Designing a nanobody against a DUF6634 family protein

The target is a DUF6634 family protein from Rhodopseudomonas palustris, possibly a single domain of it.

Target sequence: MDLEARIIAASEECDLIRASGGPDDALLADAPTLDPYEFEQISAFRIFRGIVRGHPQLHDGDQISTTLVIAVDPHLRWARTLTGWYRLRHPK

The binder is a 124-residue nanobody, numbered sequentially rather than by an antibody scheme.

Starting design: QVQLVESGGGLVQAGGSLRLSCAASRRDFEDYTIAWFRQAPGKEREFVAKIRWLDGSTTYGDSVKGRFTISRDNAEYLVYLQMDSLKPEDTAVYYCAAARAEVISTRASRYVYWGQGTQVTVSS

This is the structural model for those sequences.
Amino acid sequence: MDLEARIIAASEECDLIRASGGPDDALLADAPTLDPYEFEQISAFRIFRGIVRGHPQLHDGDQISTTLVIAVDPHLRWARTLTGWYRLRHPK
Amino acid sequence: QVQLVESGGGLVQAGGSLRLSCAASRRDFEDYTIAWFRQAPGKEREFVAKIRWLDGSTTYGDSVKGRFTISRDNAEYLVYLQMDSLKPEDTAVYYCAAARAEVISTRASRYVYWGQGTQVTVSS
Repeated sequence: MDLEARIIAASEECDLIRASGGPDDALLADAPTLDPYEFEQISAFRIFRGIVRGHPQLHDGDQISTTLVIAVDPHLRWARTLTGWYRLRHPK
Repeated sequence: QVQLVESGGGLVQAGGSLRLSCAASRRDFEDYTIAWFRQAPGKEREFVAKIRWLDGSTTYGDSVKGRFTISRDNAEYLVYLQMDSLKPEDTAVYYCAAARAEVISTRASRYVYWGQGTQVTVSS
């Protein structure tokens, strides 16, 4: 699947989830955290930078840069990136 | 599974140039940070350069900054390492490695997939 198709699919998923009141606790329970986090704009892309914990394929305590941010909770409790969901904790 | 294959190594005079290439067995580099590491005889693997495919951002090791350039070819799904102003100290086996796009670390232990390496020898 090419990048444009992946962005469209993730956006459609987020639209459906937003219509149902946002991701539920079960969806977020397995999502890694970013703590602290900060927002960054890179050209046309938005990303988060932060310390990750609970990601099955990353090392706890590493600083990372997410992939493209698709959606962010208005209350800043979660974000959806191209490659998955994050729970957001404390801003930097 | 991702298989990585390096090419372009060889023998070159000091002050010369070489370009290394890294190809993947699958066309899914968007999910990865691609890096070059090198290992000289009797030394630890050293970070050389990395590129995050998705946005093209790059990072260089201090010993190669200003002389080496990492780049990508989006159409061919290749990563290049252009090596200019080569010195005898650049002699090493050069490895292409991959980690998830989210990885910004330059530690070799964070990279999951590795090529077999290509020898670069710089004669004085």

The site on the target includes Leu3 and Arg6 in an N-terminal helix, Ile42, Phe45 and Ile47 in strand structure, and a stretch of loop and strand from Gln57 to Leu68. All structures and binding outcomes here are computer predictions, not measurements.

Each mutant is made from the best design so far and compared with it. Swapped residues always belong to the binder.

Q: What happens with arginine in place of Glu102 and isoleucine in place of Arg110, both in CDR3? Glu102 lies against the target's Leu58, Ile64, Ser65 and Thr66, hydrogen-bonding to Thr83 and, backbone to backbone, to Ser65. Arg110 rests on the target's His59 and Asp62, forming a salt bridge with the latter.

A: The calculation strongly disfavors this mutant and finds no reliable binding arrangement. Reversing one charge or removing the other could be responsible.

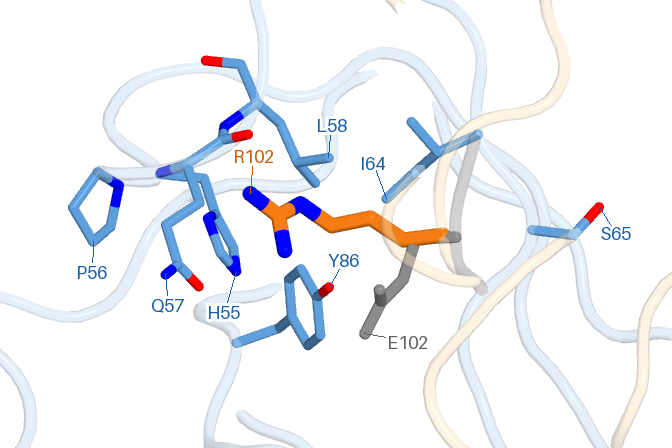
Arginine in place of Glu102, overlaid on the earlier design's pose near Leu58, Ile64 and Ser65, with the old side chain gray, the new one orange and target residues blue. Each close-up shows one of several predicted models, with close polar atoms joined by dashes; some don't hold up in repeat predictions, and the text doesn't count them.

Q: What about lysine in place of Arg110, the partner of the target's His59 and Asp62?

A: Predicted affinity decreases. Lysine keeps the salt bridge but loses the packing, and Glu102 slips off the target's Thr66. Arginine's broad, flat tip probably supplies more than charge.

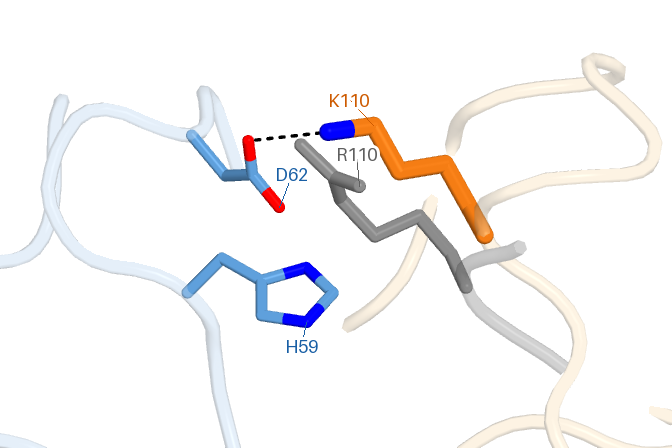
Lysine in place of Arg110, beside the target's His59 and Asp62.

Q: CDR3's Ser109 only grazes the target's His59. What does aspartate in its place do?

A: Predicted affinity is essentially unchanged, and serine stays. Aspartate also just brushes His59, so its charge seems too peripheral to matter.

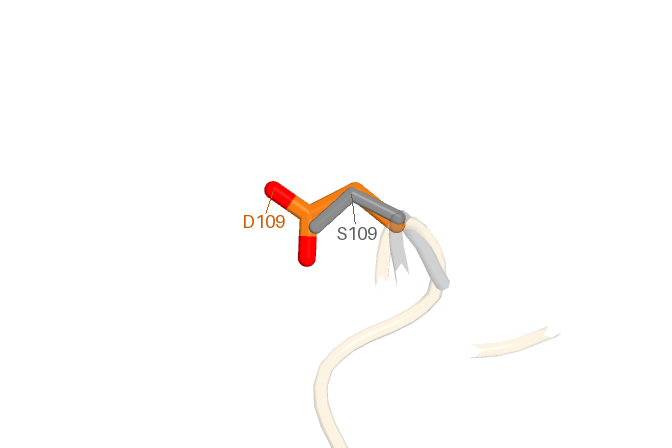
Aspartate in place of Ser109, with no target residue near enough to be drawn.

Q: How does isoleucine in place of Leu54 fare with threonine in place of Glu102? Leu54, in CDR2, touches the target's Leu3 and Thr67, while Glu102 spans Leu58, Ile64 to Thr66, and Thr83.

A: The modelled interface deteriorates sharply, leaving no dependable pose. Short, neutral threonine may be unable to do glutamate's job, though the swaps are not separated here.

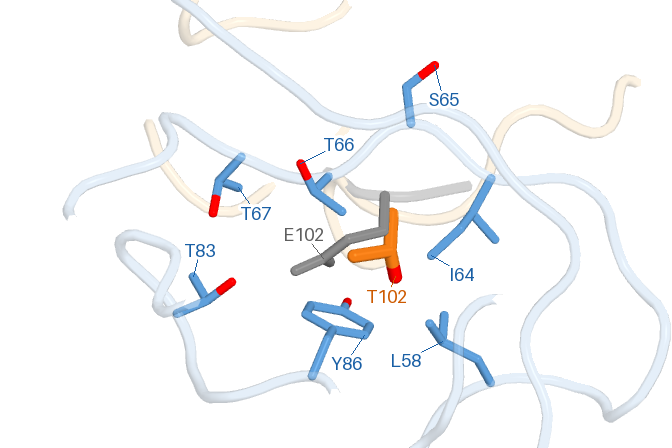
Threonine in place of Glu102, overlaid on the earlier design's pose near the target's Leu58, Ser65 and Thr83.

Q: What follows from histidine in place of Ile104 and tyrosine in place of Arg110? Ile104, in CDR3, lies along the target's Gln63, Ile64 and Ser65, and Arg110 pairs with Asp62.

A: This mutant is expected to be a weaker binder. His104 keeps the packing and adds hydrogen bonding to Ser65. Tyr110 rests on His59 and hydrogen-bonds to Asp62. Elsewhere, the binder's Glu30 gains contact with Leu3 and a salt bridge with Arg6, and Leu54 reaches Leu68. These gains may not repay the lost Asp62 salt bridge, or histidine may fit less well than isoleucine.

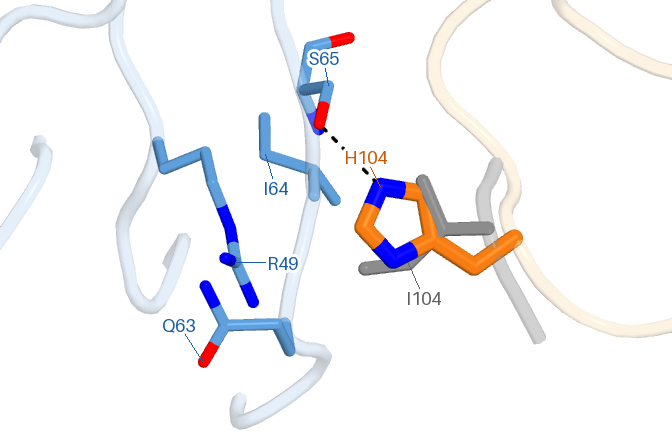
Histidine in place of Ile104, beside the target's Gln63, Ile64 and Ser65.

Q: CDR3's Arg100 lies against the target's His55, Gln57 and Leu58, hydrogen-bonding to Gln57. What does lysine in its place do?

A: The calculation rates it about the same, and arginine stays. Lysine touches Gln57 and Leu58 only, without the hydrogen bond, suggesting that the lost contacts contribute little.

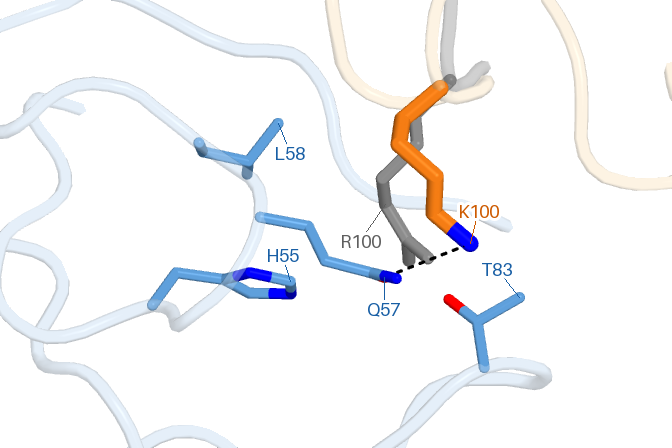
Lysine in place of Arg100, near the target's His55, Gln57 and Leu58.

Q: And proline in place of that same Arg100?

A: Again predicted affinity hardly moves, and the swap is not kept. Proline touches only the target's Leu58, so neither length nor charge appears necessary here.

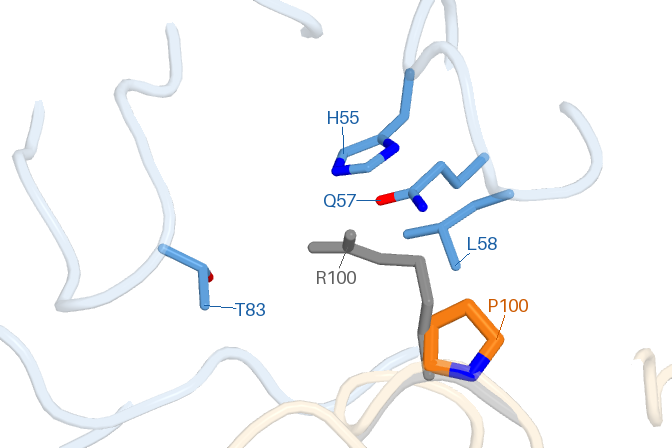
Proline in place of Arg100, near the target's Gln57 and Leu58.

Q: What about lysine in place of Arg52 with isoleucine in place of Val103? Arg52, in CDR2, hydrogen-bonds to the backbone of the target's Ser65 and Thr66. Val103, in CDR3, brushes Leu58.

A: Predicted affinity drops steeply, and no convincing pose emerges. Lysine lacks arginine's forked hydrogen-bonding tip, a plausible cause, although the larger isoleucine could also interfere.

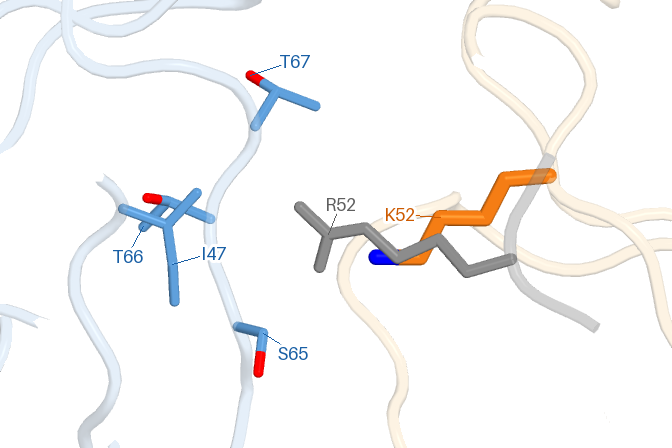
Lysine in place of Arg52, near the target's Ser65 and Thr66.

Q: What does aspartate in place of Glu102 do, at the contact with the target's Leu58, Ile64 to Thr66, and Thr83?

A: It is expected to be a far weaker binder, with no trustworthy pose. The charge is the same and the side chain just one carbon shorter, so reach probably matters, both for packing and for bonding to Thr83.

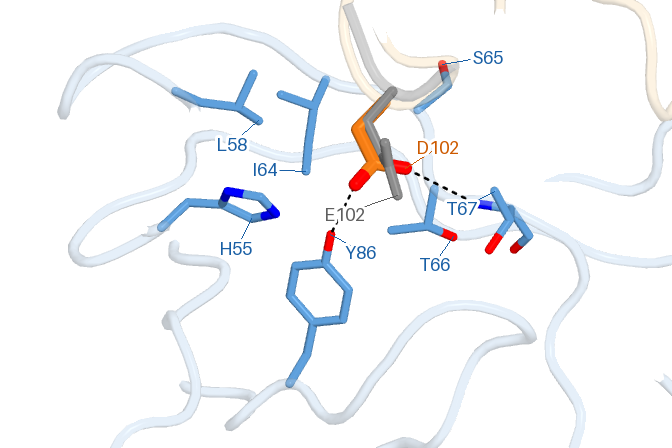
Aspartate in place of Glu102, near the target's Leu58, Ile64, Ser65 and Thr66.

Q: What comes of glycine in place of Arg100, methionine in place of Ala101, threonine in place of Ile104 and serine in place of Arg110? The old residues respectively touch the target's His55, Gln57 and Leu58, graze Ser65 and Thr67, line Gln63 to Ser65, and meet His59 and Asp62.

A: The mutant is heavily disfavored by the calculation, which cannot place it with confidence. Several contacting CDR3 side chains shrink while another grows, so no single swap can be blamed.

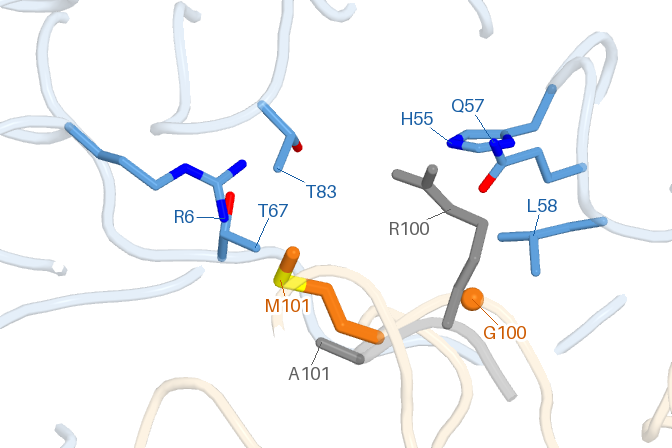
Glycine in place of Arg100 and methionine in place of Ala101, near the target's Gln57, Leu58 and Thr67.

Q: CDR2's Asp55 sits against the target's Ile42. What does tyrosine in its place do?

A: The modelled interface improves, making this the best design so far. Tyr55 touches both Ile42 and Phe45. An aromatic ring likely suits this hydrophobic patch better than a carboxylate, which prefers water.

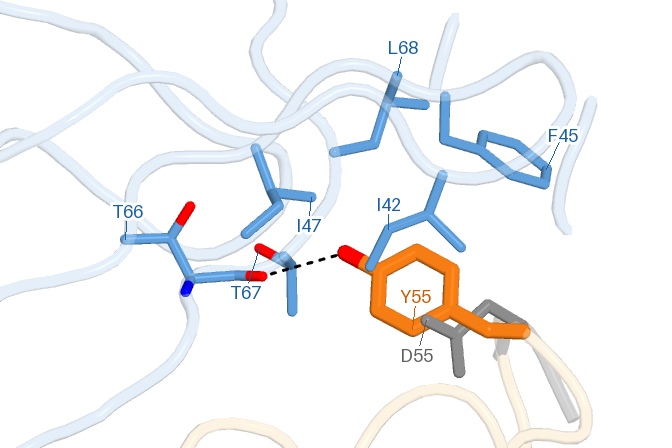
Tyrosine in place of Asp55, beside the target's Ile42, Phe45 and Ile47.

Q: What about arginine in place of Glu30 with phenylalanine in place of Tyr55? Glu30, in CDR1, skims the target's Arg6, and Tyr55 covers Ile42 and Phe45.

A: The pair is expected to reduce affinity. Arg30 touches the target's Asp2, and Phe55 keeps the ring contacts. The cost could come from a positive charge near Arg6, the missing hydroxyl, or both.

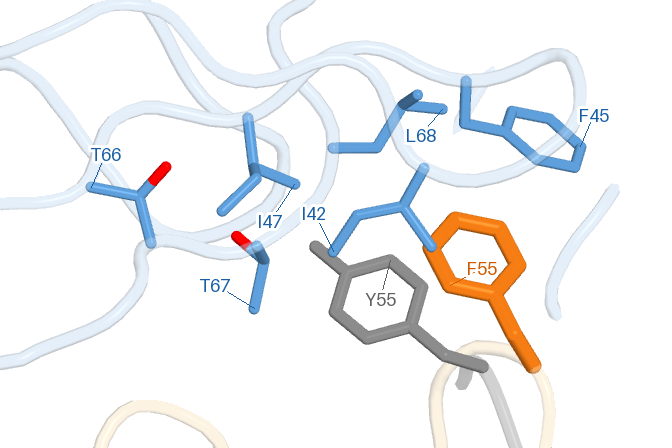
Phenylalanine in place of Tyr55, beside the target's Ile42 and Phe45.

Q: How do glutamine in place of Asp31 and asparagine in place of Arg100 fare? Asp31, in CDR1, forms a salt bridge with the target's Arg6, while Arg100 touches His55, Gln57 and Leu58.

A: Predicted affinity decreases. Gln31 makes no lasting contact, while Asn100 bonds to Gln57 and touches Leu58. Glu102 trades Leu58 and Thr83 for Tyr86 and the Thr67 backbone. That shift, or losing the Arg6 contact with nothing in return, may explain the decline.

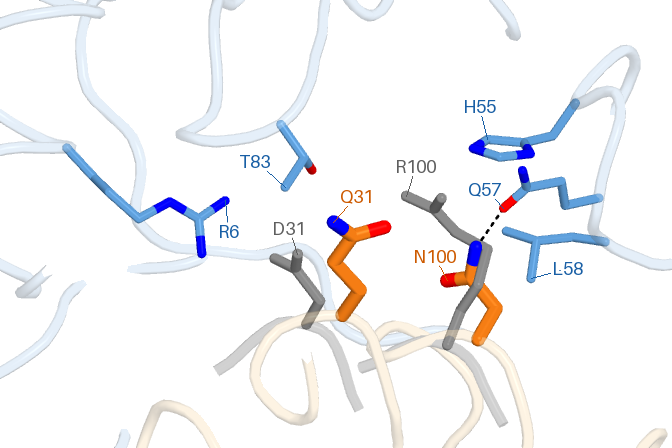
Glutamine in place of Asp31 and asparagine in place of Arg100, near the target's Arg6, Gln57 and Leu58.

Q: What happens with tyrosine in place of Glu30, which skims the target's Arg6, and leucine in place of Asp31, its salt-bridge partner?

A: This mutant is expected to be a stronger binder, and both swaps are kept. Tyr30 hydrogen-bonds to the target's Met1 backbone and nestles against Asp2, Leu3, Arg6 and Leu82. Leu31 lies against Arg6. Together, their broader packing apparently outweighs the lost salt bridge.

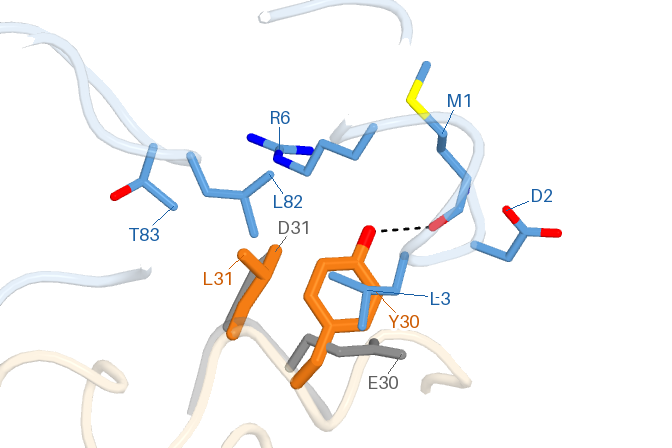
Tyrosine in place of Glu30 and leucine in place of Asp31, beside the target's Met1, Leu3, Arg6 and Leu82.

Q: What about leucine in place of Phe29, isoleucine in place of Leu54, proline in place of Arg100 and aspartate in place of Ser109? Phe29, in CDR1, and Ser109 have no stable target contact here. Leu54 touches Leu3 and Leu68, and Arg100 touches His55, Gln57 and Leu58.

A: The calculation favors this mutant, which becomes the best design so far. Leu29 stays off the target, Ile54 touches Leu3, Pro100 touches Leu58 and Asp109 grazes His59. These contacts do not explain the gain. Pro100 and Asp109 were each neutral earlier, and a change in loop shape or stiffness is only a guess.

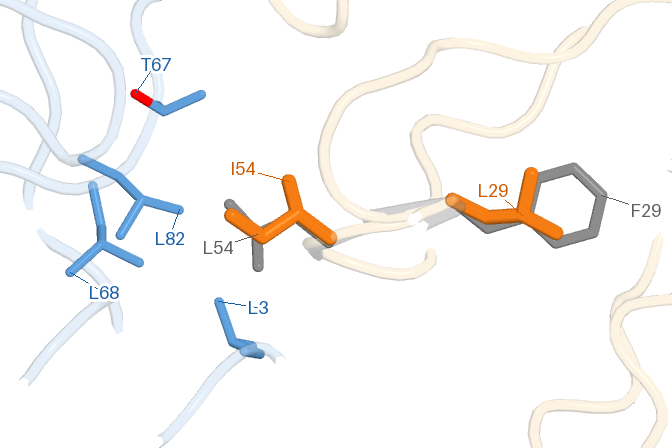
Isoleucine in place of Leu54 and leucine in place of Phe29, with the target's Leu3, Leu68 and Leu82.

Q: Within CDR1, what follows from phenylalanine in place of Leu29, aspartate in place of both Tyr30 and Leu31, and asparagine in place of Thr33? Leu29 and Thr33 make no steady target contact. Tyr30 covers Met1 to Leu3, Arg6 and Leu82, and Leu31 touches Arg6.

A: Predicted affinity falls greatly. Both aspartates form salt bridges with Arg6, while Phe29 and Asn33 stay off the target. The tyrosine's packing disappears, as does the binder's Arg52 bond to the Ser65 backbone. Charge pairing seems a poor substitute, though the swaps act together.

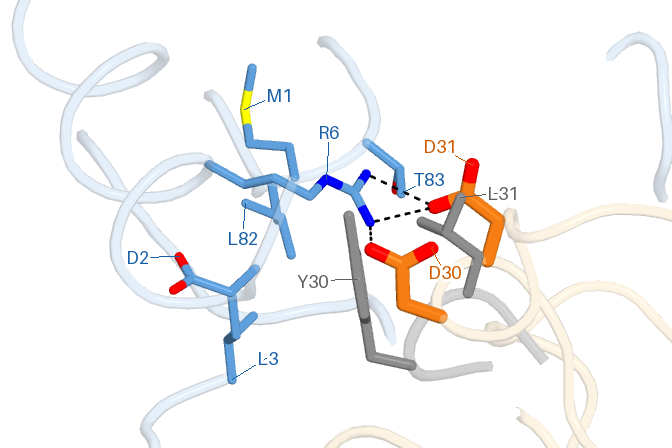
Aspartate in place of Tyr30 and Leu31, near the target's Leu3, Arg6 and Leu82.

The best design overall carries Leu29, Tyr30, Leu31, Ile54, Tyr55, Pro100 and Asp109. It is predicted to bind far more strongly than the start, with a confidently modelled interface in which Tyr55 also touches the target's Ile47 and hydrogen-bonds to the backbone of Thr66 and Leu68.

Final design: QVQLVESGGGLVQAGGSLRLSCAASRRDLYLYTIAWFRQAPGKEREFVAKIRWIYGSTTYGDSVKGRFTISRDNAEYLVYLQMDSLKPEDTAVYYCAAAPAEVISTRADRYVYWGQGTQVTVSS

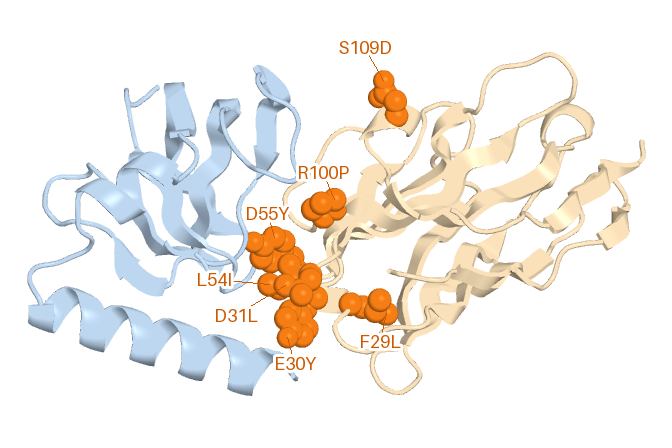
The final complex, with the target pale blue, the binder pale orange and side chains that differ from the start as orange spheres.

For this target, the predictions favor a polar anchor flanked by hydrophobic packing. Along the target's Leu58 to Thr66 stretch, they favor the reach of glutamate at binder position 102 and arginine at 110 against His59 and Asp62. Arg52 on the Ser65 backbone and Ile104 along the strand also look worth keeping, though neither is changed alone. On the flanks, they favor tyrosine at 55 over Ile42, Phe45 and Ile47, and tyrosine at 30 together with leucine at 31 on the N-terminal helix. Positions 100 and 109 appear tolerant. They argue against shortening Glu102, replacing Arg110 even with lysine, and giving up the packing at 30 and 31 for salt bridges to Arg6.